Changing a nanobody against HesB, variant by variant

The starting design is a nanobody that lies against a strand and a helix of HesB, an Fe-S cluster assembly protein from Chloroflexota. All structures and effects on binding described here come from computation, not from laboratory tests.

Target: MSIEVTDNAKMELLKTLERLSLEDGQYLRLTTPPSWTGPGDFGIVLDTEQDFDTKIEFNEQVVLLINEQLLSQYEKVIFDFKETPEGLSFALDIY

Starting design: QVQLQESGGGLVQAGGSLRLSCAASGRTFSIDAMAWFRQTPGKEREFVAAINRSGSLTLYADSVKGRLTISRGNAKNTVSLQMNVLKPDDTAVYYCAAGSTMSTKDMDYWGQGTQVTVSS

Backbone model:
């Protein structure tokens, strides 16, 4: 199983973090159902680091947490920031 | 130029619920993020919740996590804050905010605020 977080996604996540006032130990986390209860197939929330998190880095900063359980659900996952029918947005492509 | 109008504030007993709404008008095509902040007298304005246009990025302050829910209307020019299990500490003026990018620090546009009062 594998995950790719594209440079486009990492860059947009870093820009987002620069505009946020996070407390020490807070990160952005990629979630999917059933943990994600909002619209669509995934969400990005604030959370603290948990056991078995993978830290995604960009420019030596952690920009996203992804839990091993999410990674184990899928054979291949690509998290990107790209043009969609609803405009420029994050997208989670599951194969 | 964007104008924001909050509604739905009022008096509620502890444990109760309120739903705040905010409508954006004007040049709204440039808005991606909408948010709620709150302020009590003598304190700095604090972040409550924010949501981007798609709803895929949804952020909450720790103090409200699990009790307050931000959502975005179908036209994406409205935002709501569903407030459940309200506590006296939630008493504040609630401000709607909007901007071209997500932020918990400062936003491009601000409403005038709506009072929420939670009695014990």
């Amino acid at each position: 199983m594998s995950i790719e977080v594209t440079d486009n996604a990492k860059m947009e996540l870093l820009k987002t973090l620069e505009r946020l006032s996070l407390e020490d130990g807070q990160y952005l986390r990629l979630t999917t159902p059933p943990s994600w209860t909002g619209p669509g197939d995934f969400g990005i929330v604030l959370d603290t680091e948990q056991d078995f998190d993978t830290k995604i880095e960009f420019n030596e900063q952690v920009v996203l947490l992804i839990n091993e359980q999410l990674l184990s659900q899928y054979e291949k996952v690509i998290f990107d920031f790209k043009e969609t029918p609803e405009g420029l947005s994050f997208a989670l492509d599951i194969y | 130029q964007v104008q924001l109008q909050e509604s739905g504030g009022g008096l509620v007993q502890a444990g109760g619920s309120l739903r705040l709404s905010c409508a954006a008008s004007g040049r709204t095509f440039s808005i991606d993020a909408m948010a709620w902040f709150r302020q009590t007298p003598g304190k700095e304005r604090e972040f409550v919740a924010a949501i981007n246009r798609s709803g895929s990025l949804t952020l909450y302050a720790d103090s409200v996590k699990g009790r307050l829910t931000i959502s975005r209307g179908n036209a994406k020019n409205t935002v709501s804050l569903q407030m459940n299990v309200l506590k006296p500490d939630d008493t504040a003026v609630y401000y709607c905010a909007a901007g071209s990018t997500m932020s918990t620090k400062d936003m491009d546009y601000w409403g005038q605020g709506t009072q929420v009062t939670v009695s014990s």

Numbering runs sequentially along each chain, without an antibody scheme. In the binder's CDR2, Ser56 and Thr58 form backbone hydrogen bonds with target Ile44. Binder Leu57 rests on Ile44, and Leu59 on target Leu20 and Leu46. CDR3 meets the end of the helix, around target Arg19. This is the initial working design, on which variants are built until one surpasses it.

The combination T58V, L59I, T101S and T104A is predicted to disfavor binding. The model cannot place this variant reliably, so its contacts are unknown. The changes reshape the residue touching target Leu20 and Leu46 and trim threonines that met Arg19 and Leu20, possibly loosening the fit.

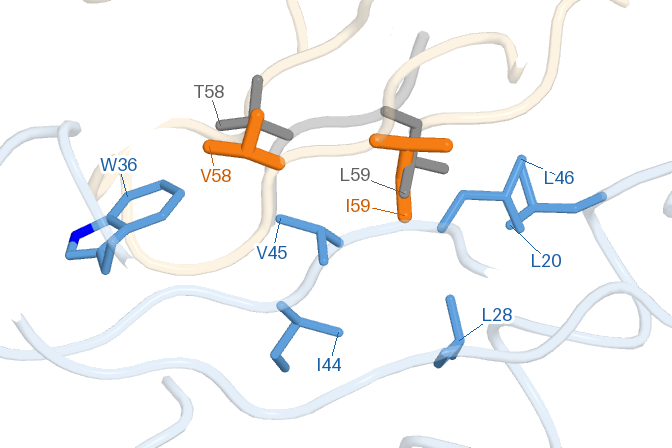
L59I and T58V near target Leu20, Ile44 and Leu46, with old side chains gray, new ones orange and target residues blue. Here and below, any dashes link polar atoms that lie close in one sampled model; the description keeps to bonds found in a majority of the models.

Introduced together, S56G, L59K, T101S and D106E are a large predicted setback. No dependable pose emerges. Lysine brings a charge where binder Leu59 met target leucines, and glycine may make the paired backbone too flexible.

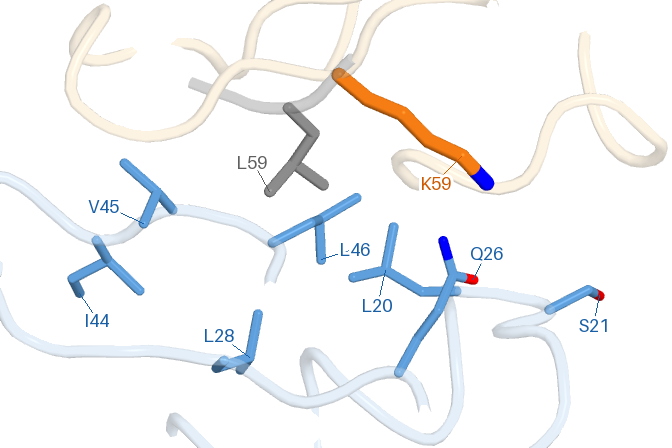
L59K near target Leu20, Leu28 and Leu46.

Per the model, L57I, S103W and D106F probably lower affinity sharply. Placement is again uncertain. Binder Ser103 had hydrogen-bonded to the backbone of target Arg19, a close approach that may leave no room for tryptophan.

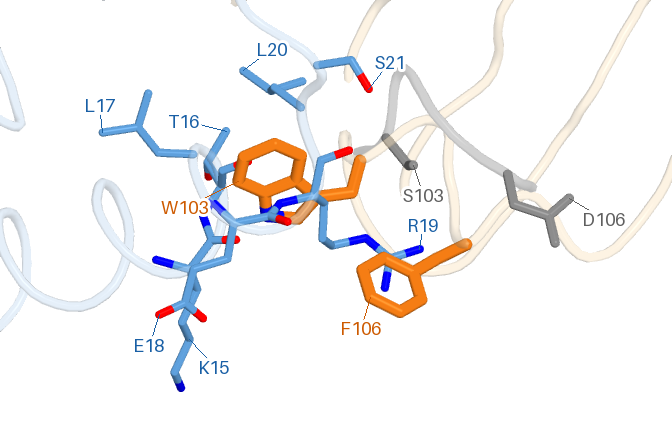
S103W and D106F, laid onto the earlier pose, near target Arg19 and Leu20.

With A33E, T101N and M107Y, predicted binding improves greatly. The pose shifts. Binder Ala33 and Met107 had no consistent contacts, but Glu33 forms a salt bridge with target Arg19 and a hydrogen bond with Thr16, while Tyr107 lies against Arg19 and Leu20. Binder Asn101 gives up threonine's hold on Arg19, and framework Phe47 reaches target Leu20.

Complementing both the charged tip and the greasy stem of the arginine plausibly outweighs bringing binder Asp32 and Glu33 near the like charge of target Glu12. This becomes the working design.

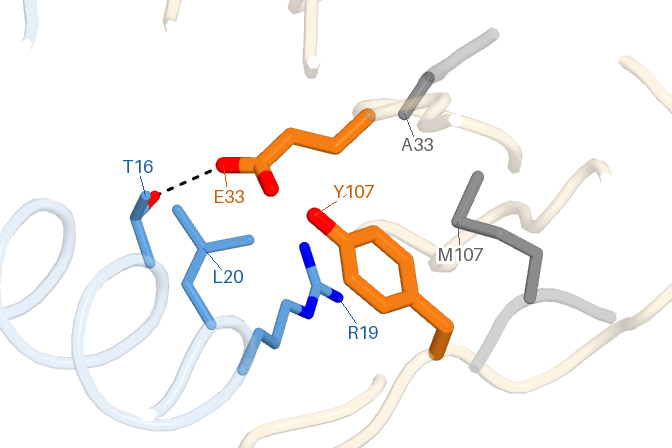
A33E and M107Y with target Thr16, Arg19 and Leu20.

The set D32T, G55A, L57I and L59S strongly disfavors binding in the prediction. It yields no trustworthy pose, despite removing an acid near target Glu12. Binder Leu59 now sits against target Leu28, Val45 and Leu46, a hydrophobic patch that small, polar serine would probably cover poorly.

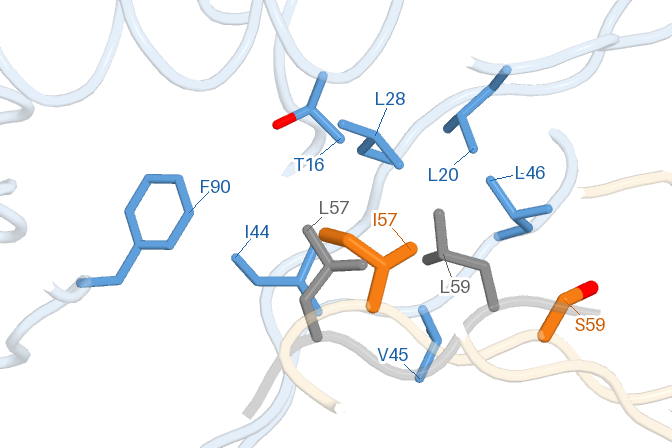
L57I and L59S near target Leu28, Ile44 and Leu46.

Made in this binder, G55W, L57M and L59W are a major computed setback. The model settles on no clear arrangement. Binder Gly55 only grazed target Trp36 and Pro39, while Leu59 was already nestled against the strands, and tryptophan may crowd either spot.

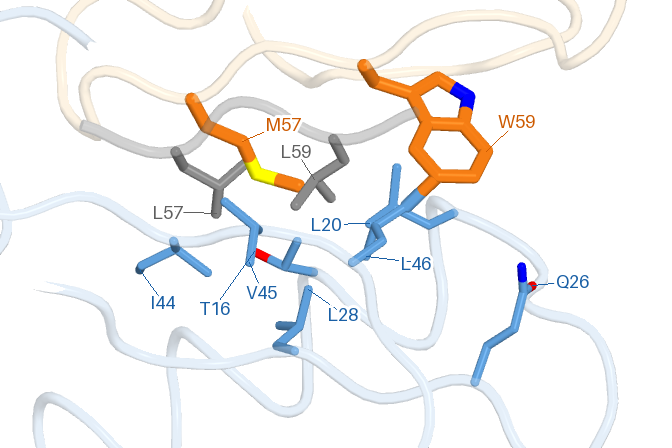
L59W and L57M near target Leu28, Ile44 and Leu46.

According to the model, T58S, G99V and Y107F probably leave affinity about the same. Binder Ser58 keeps the backbone pairing and adds contact with target Trp36, and Val99 leans on target Arg19. Binder Phe107 meets the same residues as tyrosine, suggesting that the ring matters more than the hydroxyl. Binder Glu33 loses target Thr16, perhaps offsetting the gains. The working design stays unchanged.

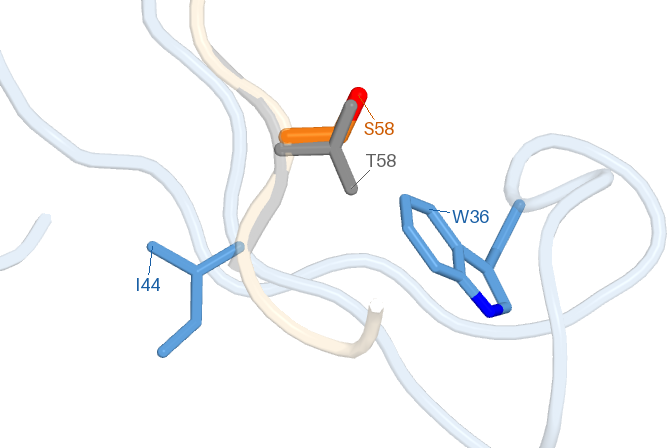
T58S with target Trp36 and Ile44.

With L57F, T58Q and Y107W, predicted binding weakens greatly. The complex cannot be modelled with confidence. All these side chains grow, which could disturb the pairing with target Ile44 or the fit against Arg19.

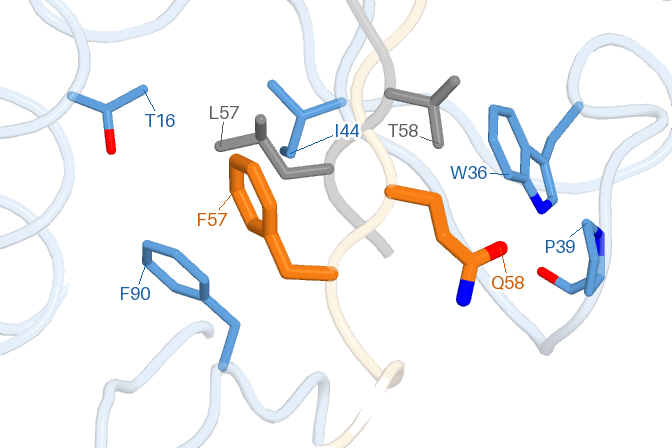
T58Q and L57F near target Trp36, Pro39 and Ile44.

Combining T58F, L59Y and K105E is expected to disfavor binding heavily. No reliable pose is found. Aromatic rings may overfill the strand contact, and glutamate puts a negative charge where binder Lys105 brushed target Glu18.

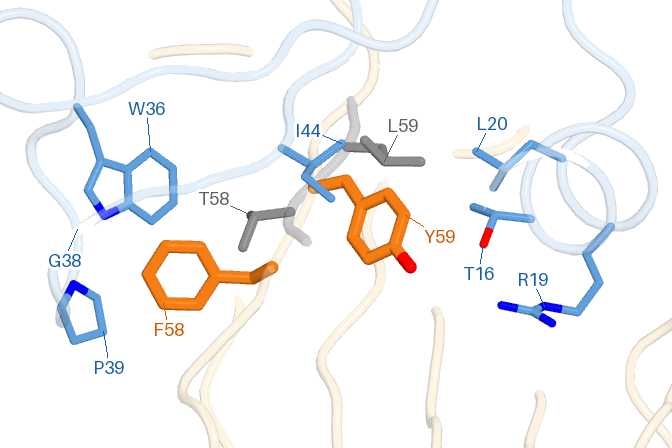
L59Y and T58F near target Leu20, Trp36 and Ile44.

Together, S56N, N101I and D106E are a predicted improvement. Binder Asn56 keeps serine's contacts with target Phe42 and Ile44, and Glu106, like aspartate, only skims target Arg19. Where binder Asn101 grazed target Lys15, isoleucine reaches Leu88, and binder Lys105 settles against target Glu18. The new hydrophobic contact is a plausible contributor, though it is not tested alone. This variant becomes the working design.

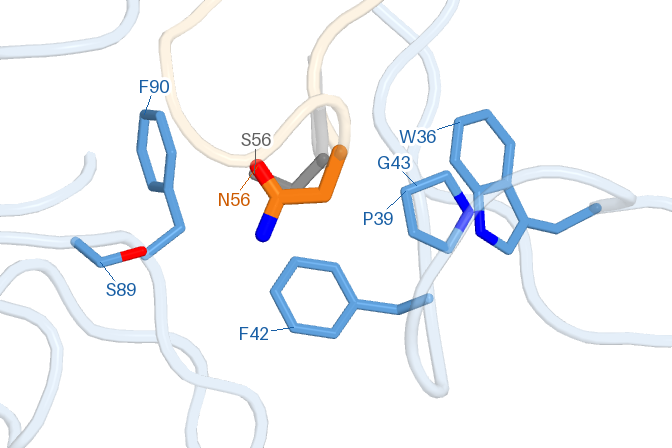
S56N near target Trp36, Pro39 and Phe42.

Per the model, N52V, L59F and S100Y probably cut affinity steeply. The pose is uncertain. Binder Asn52 and Ser100 made only glancing contacts, whereas Leu59 fitted among target Leu28, Ile44, Val45 and Leu46. Phenylalanine is also hydrophobic, so shape may matter here too.

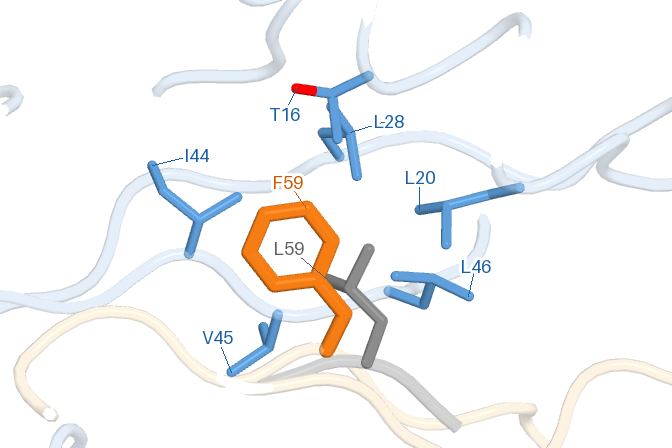
L59F near target Leu28, Ile44, Val45 and Leu46.

With N52K, L57H and S103Y, computed binding falls substantially. The model offers no firm placement. Histidine puts a polar ring where binder Leu57 covered target Ile44, and tyrosine may be too bulky beside the helix.

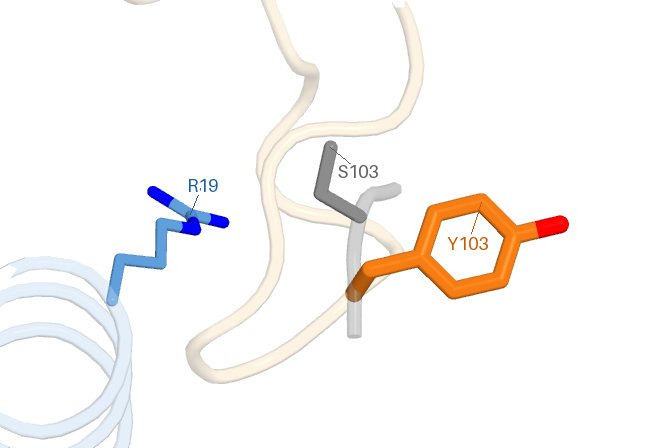
S103Y, laid onto the earlier pose, near target Arg19.

Within CDR2, N56D, L57V and L59W are predicted to disfavor binding strongly. Without a credible pose, the cause is a guess: aspartate adds charge beside target Phe42, valine shortens the reach toward Ile44, and tryptophan again enlarges binder position 59.

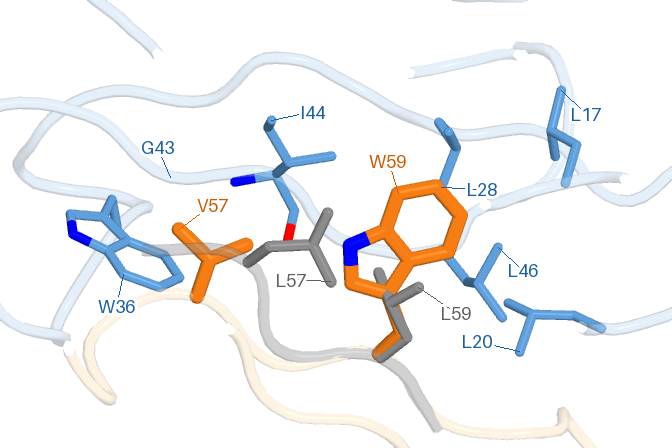
L59W and L57V, laid onto the earlier pose, near target Leu28, Ile44 and Leu46.

Introduced together, E33A, T104I, K105R and E106D are a large setback for predicted binding. The pose shifts, and binder Ala33 makes neither glutamate's salt bridge to target Arg19 nor its hydrogen bond to Thr16. Binder Ile104 loses threonine's backbone bond to Arg19, and Asp106 has no lasting contact. Binder Arg105 leaves target Glu18 to bond with the backbone of Leu20 and Ser21, and Lys65 pairs with target Asp47. These gains apparently cannot replace the grip on Arg19.

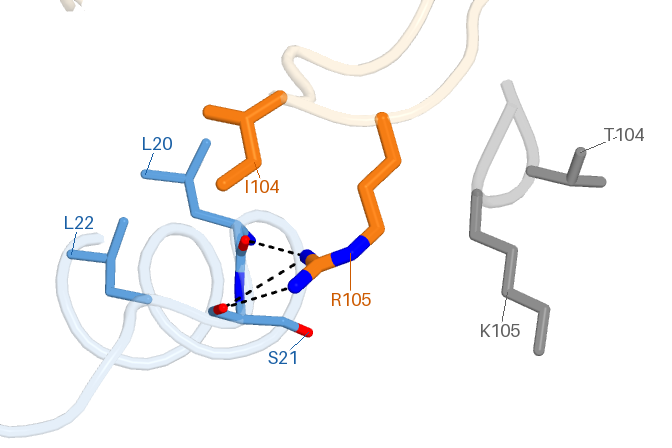
K105R and T104I with target Leu20, Ser21 and Leu22, the old binder laid onto the new pose.

The model indicates that S54A, T58A, G99V and M102P probably boost affinity. Binder Ala58 retains the backbone pairing and gains target Trp36, while Val99 meets target Arg19, which glycine did not. Binder Ala54 remains peripheral and Pro102 makes no consistent contact, though proline may stiffen CDR3.

Nearby, binder Ile101 adds target Phe81, and Ser103 hydrogen-bonds to target Glu12 and Lys15. Binder Glu33 loses its bond to target Thr16, and Tyr107 leaves target Leu20. Since Val99 also appears in the neutral variant, it cannot simply take the credit. All these changes enter the working design.

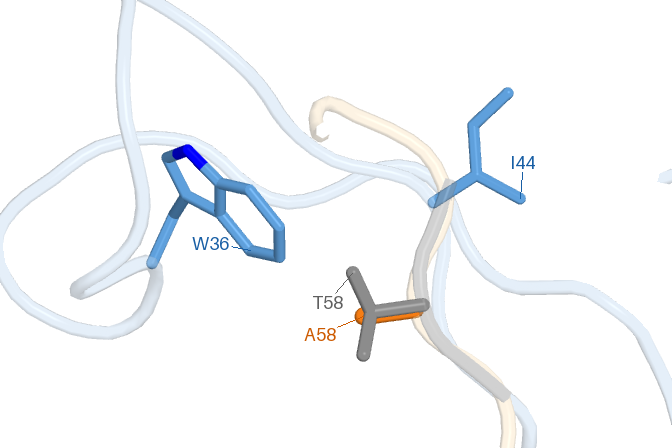
T58A with target Trp36 and Ile44.

With L57F, V99I and I101V, predicted binding weakens markedly. Binder Phe57 extends beyond target Ile44 to Phe42, Gly43 and Phe90, and Ile99 still meets target Arg19. However, the pose shifts, binder Asn56 loses Phe42 and its backbone bond to Ile44, and the shorter Val101 no longer reaches target Phe81 or Leu88. A broader contact at one position seems poor compensation for these losses.

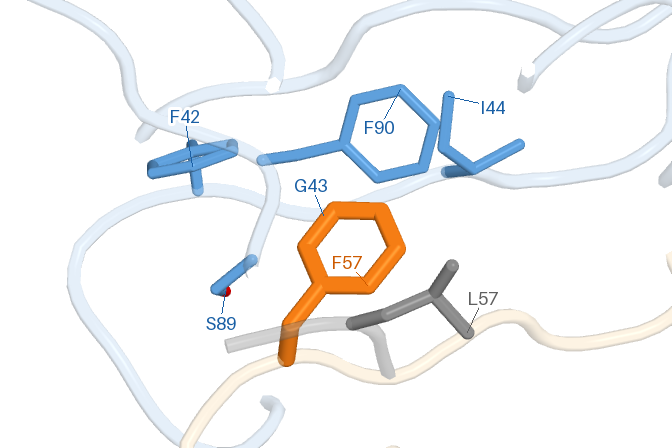
L57F with target Phe42, Ile44 and Phe90, the old binder laid onto the new pose.

The combination N56W, L57P and V99Q is expected to disfavor binding severely. No convincing pose results. Proline may distort the backbone between the binder residues that pair with target Ile44, and glutamine replaces a compact nonpolar contact with Arg19.

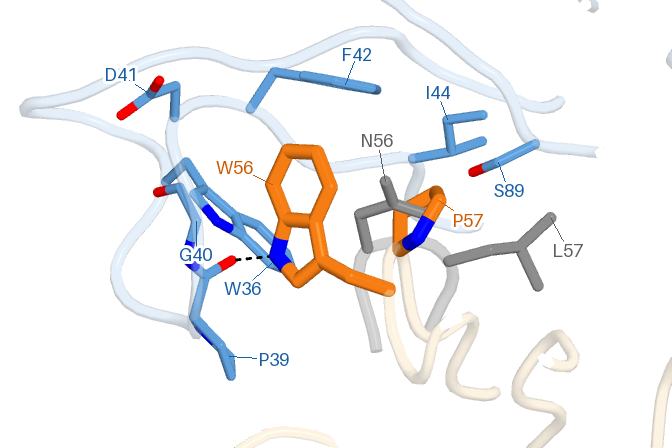
N56W and L57P near target Trp36, Phe42 and Ile44.

The best design overall carries A33E, S54A, S56N, T58A, G99V, T101I, M102P, D106E and M107Y. It is predicted to bind far better than the start, with a confidently modelled interface.

Final design: QVQLQESGGGLVQAGGSLRLSCAASGRTFSIDEMAWFRQTPGKEREFVAAINRAGNLALYADSVKGRLTISRGNAKNTVSLQMNVLKPDDTAVYYCAAVSIPSTKEYDYWGQGTQVTVSS

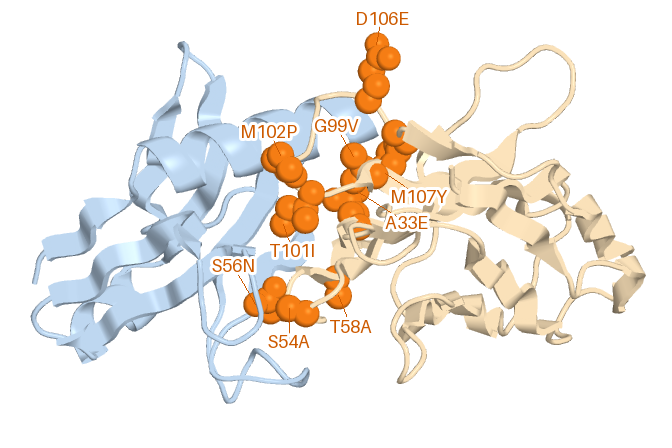
The whole final complex, with the target pale blue, the binder pale orange and changed side chains as orange spheres.

Against this target, the predictions favor an intact backbone pairing of binder positions 56 and 58 with target Ile44, with serine or asparagine at 56 and a small residue at 58 beside target Trp36. They favor leucine at binder positions 57 and 59, covering target Ile44 and the Leu28, Val45 and Leu46 patch. Every variant replacing either leucine fares worse, though always alongside other changes.

At the helix, the predictions favor surrounding target Arg19 with a glutamate at binder position 33, an aromatic ring at 107, valine at 99 and hydrogen bonds from Ser103 and Thr104. Isoleucine at binder position 101 suits target Phe81 and Leu88. They argue against bulky residues at binder positions 58, 59 and 103, charge or proline in the paired stretch of CDR2, and giving up the salt bridge to Arg19.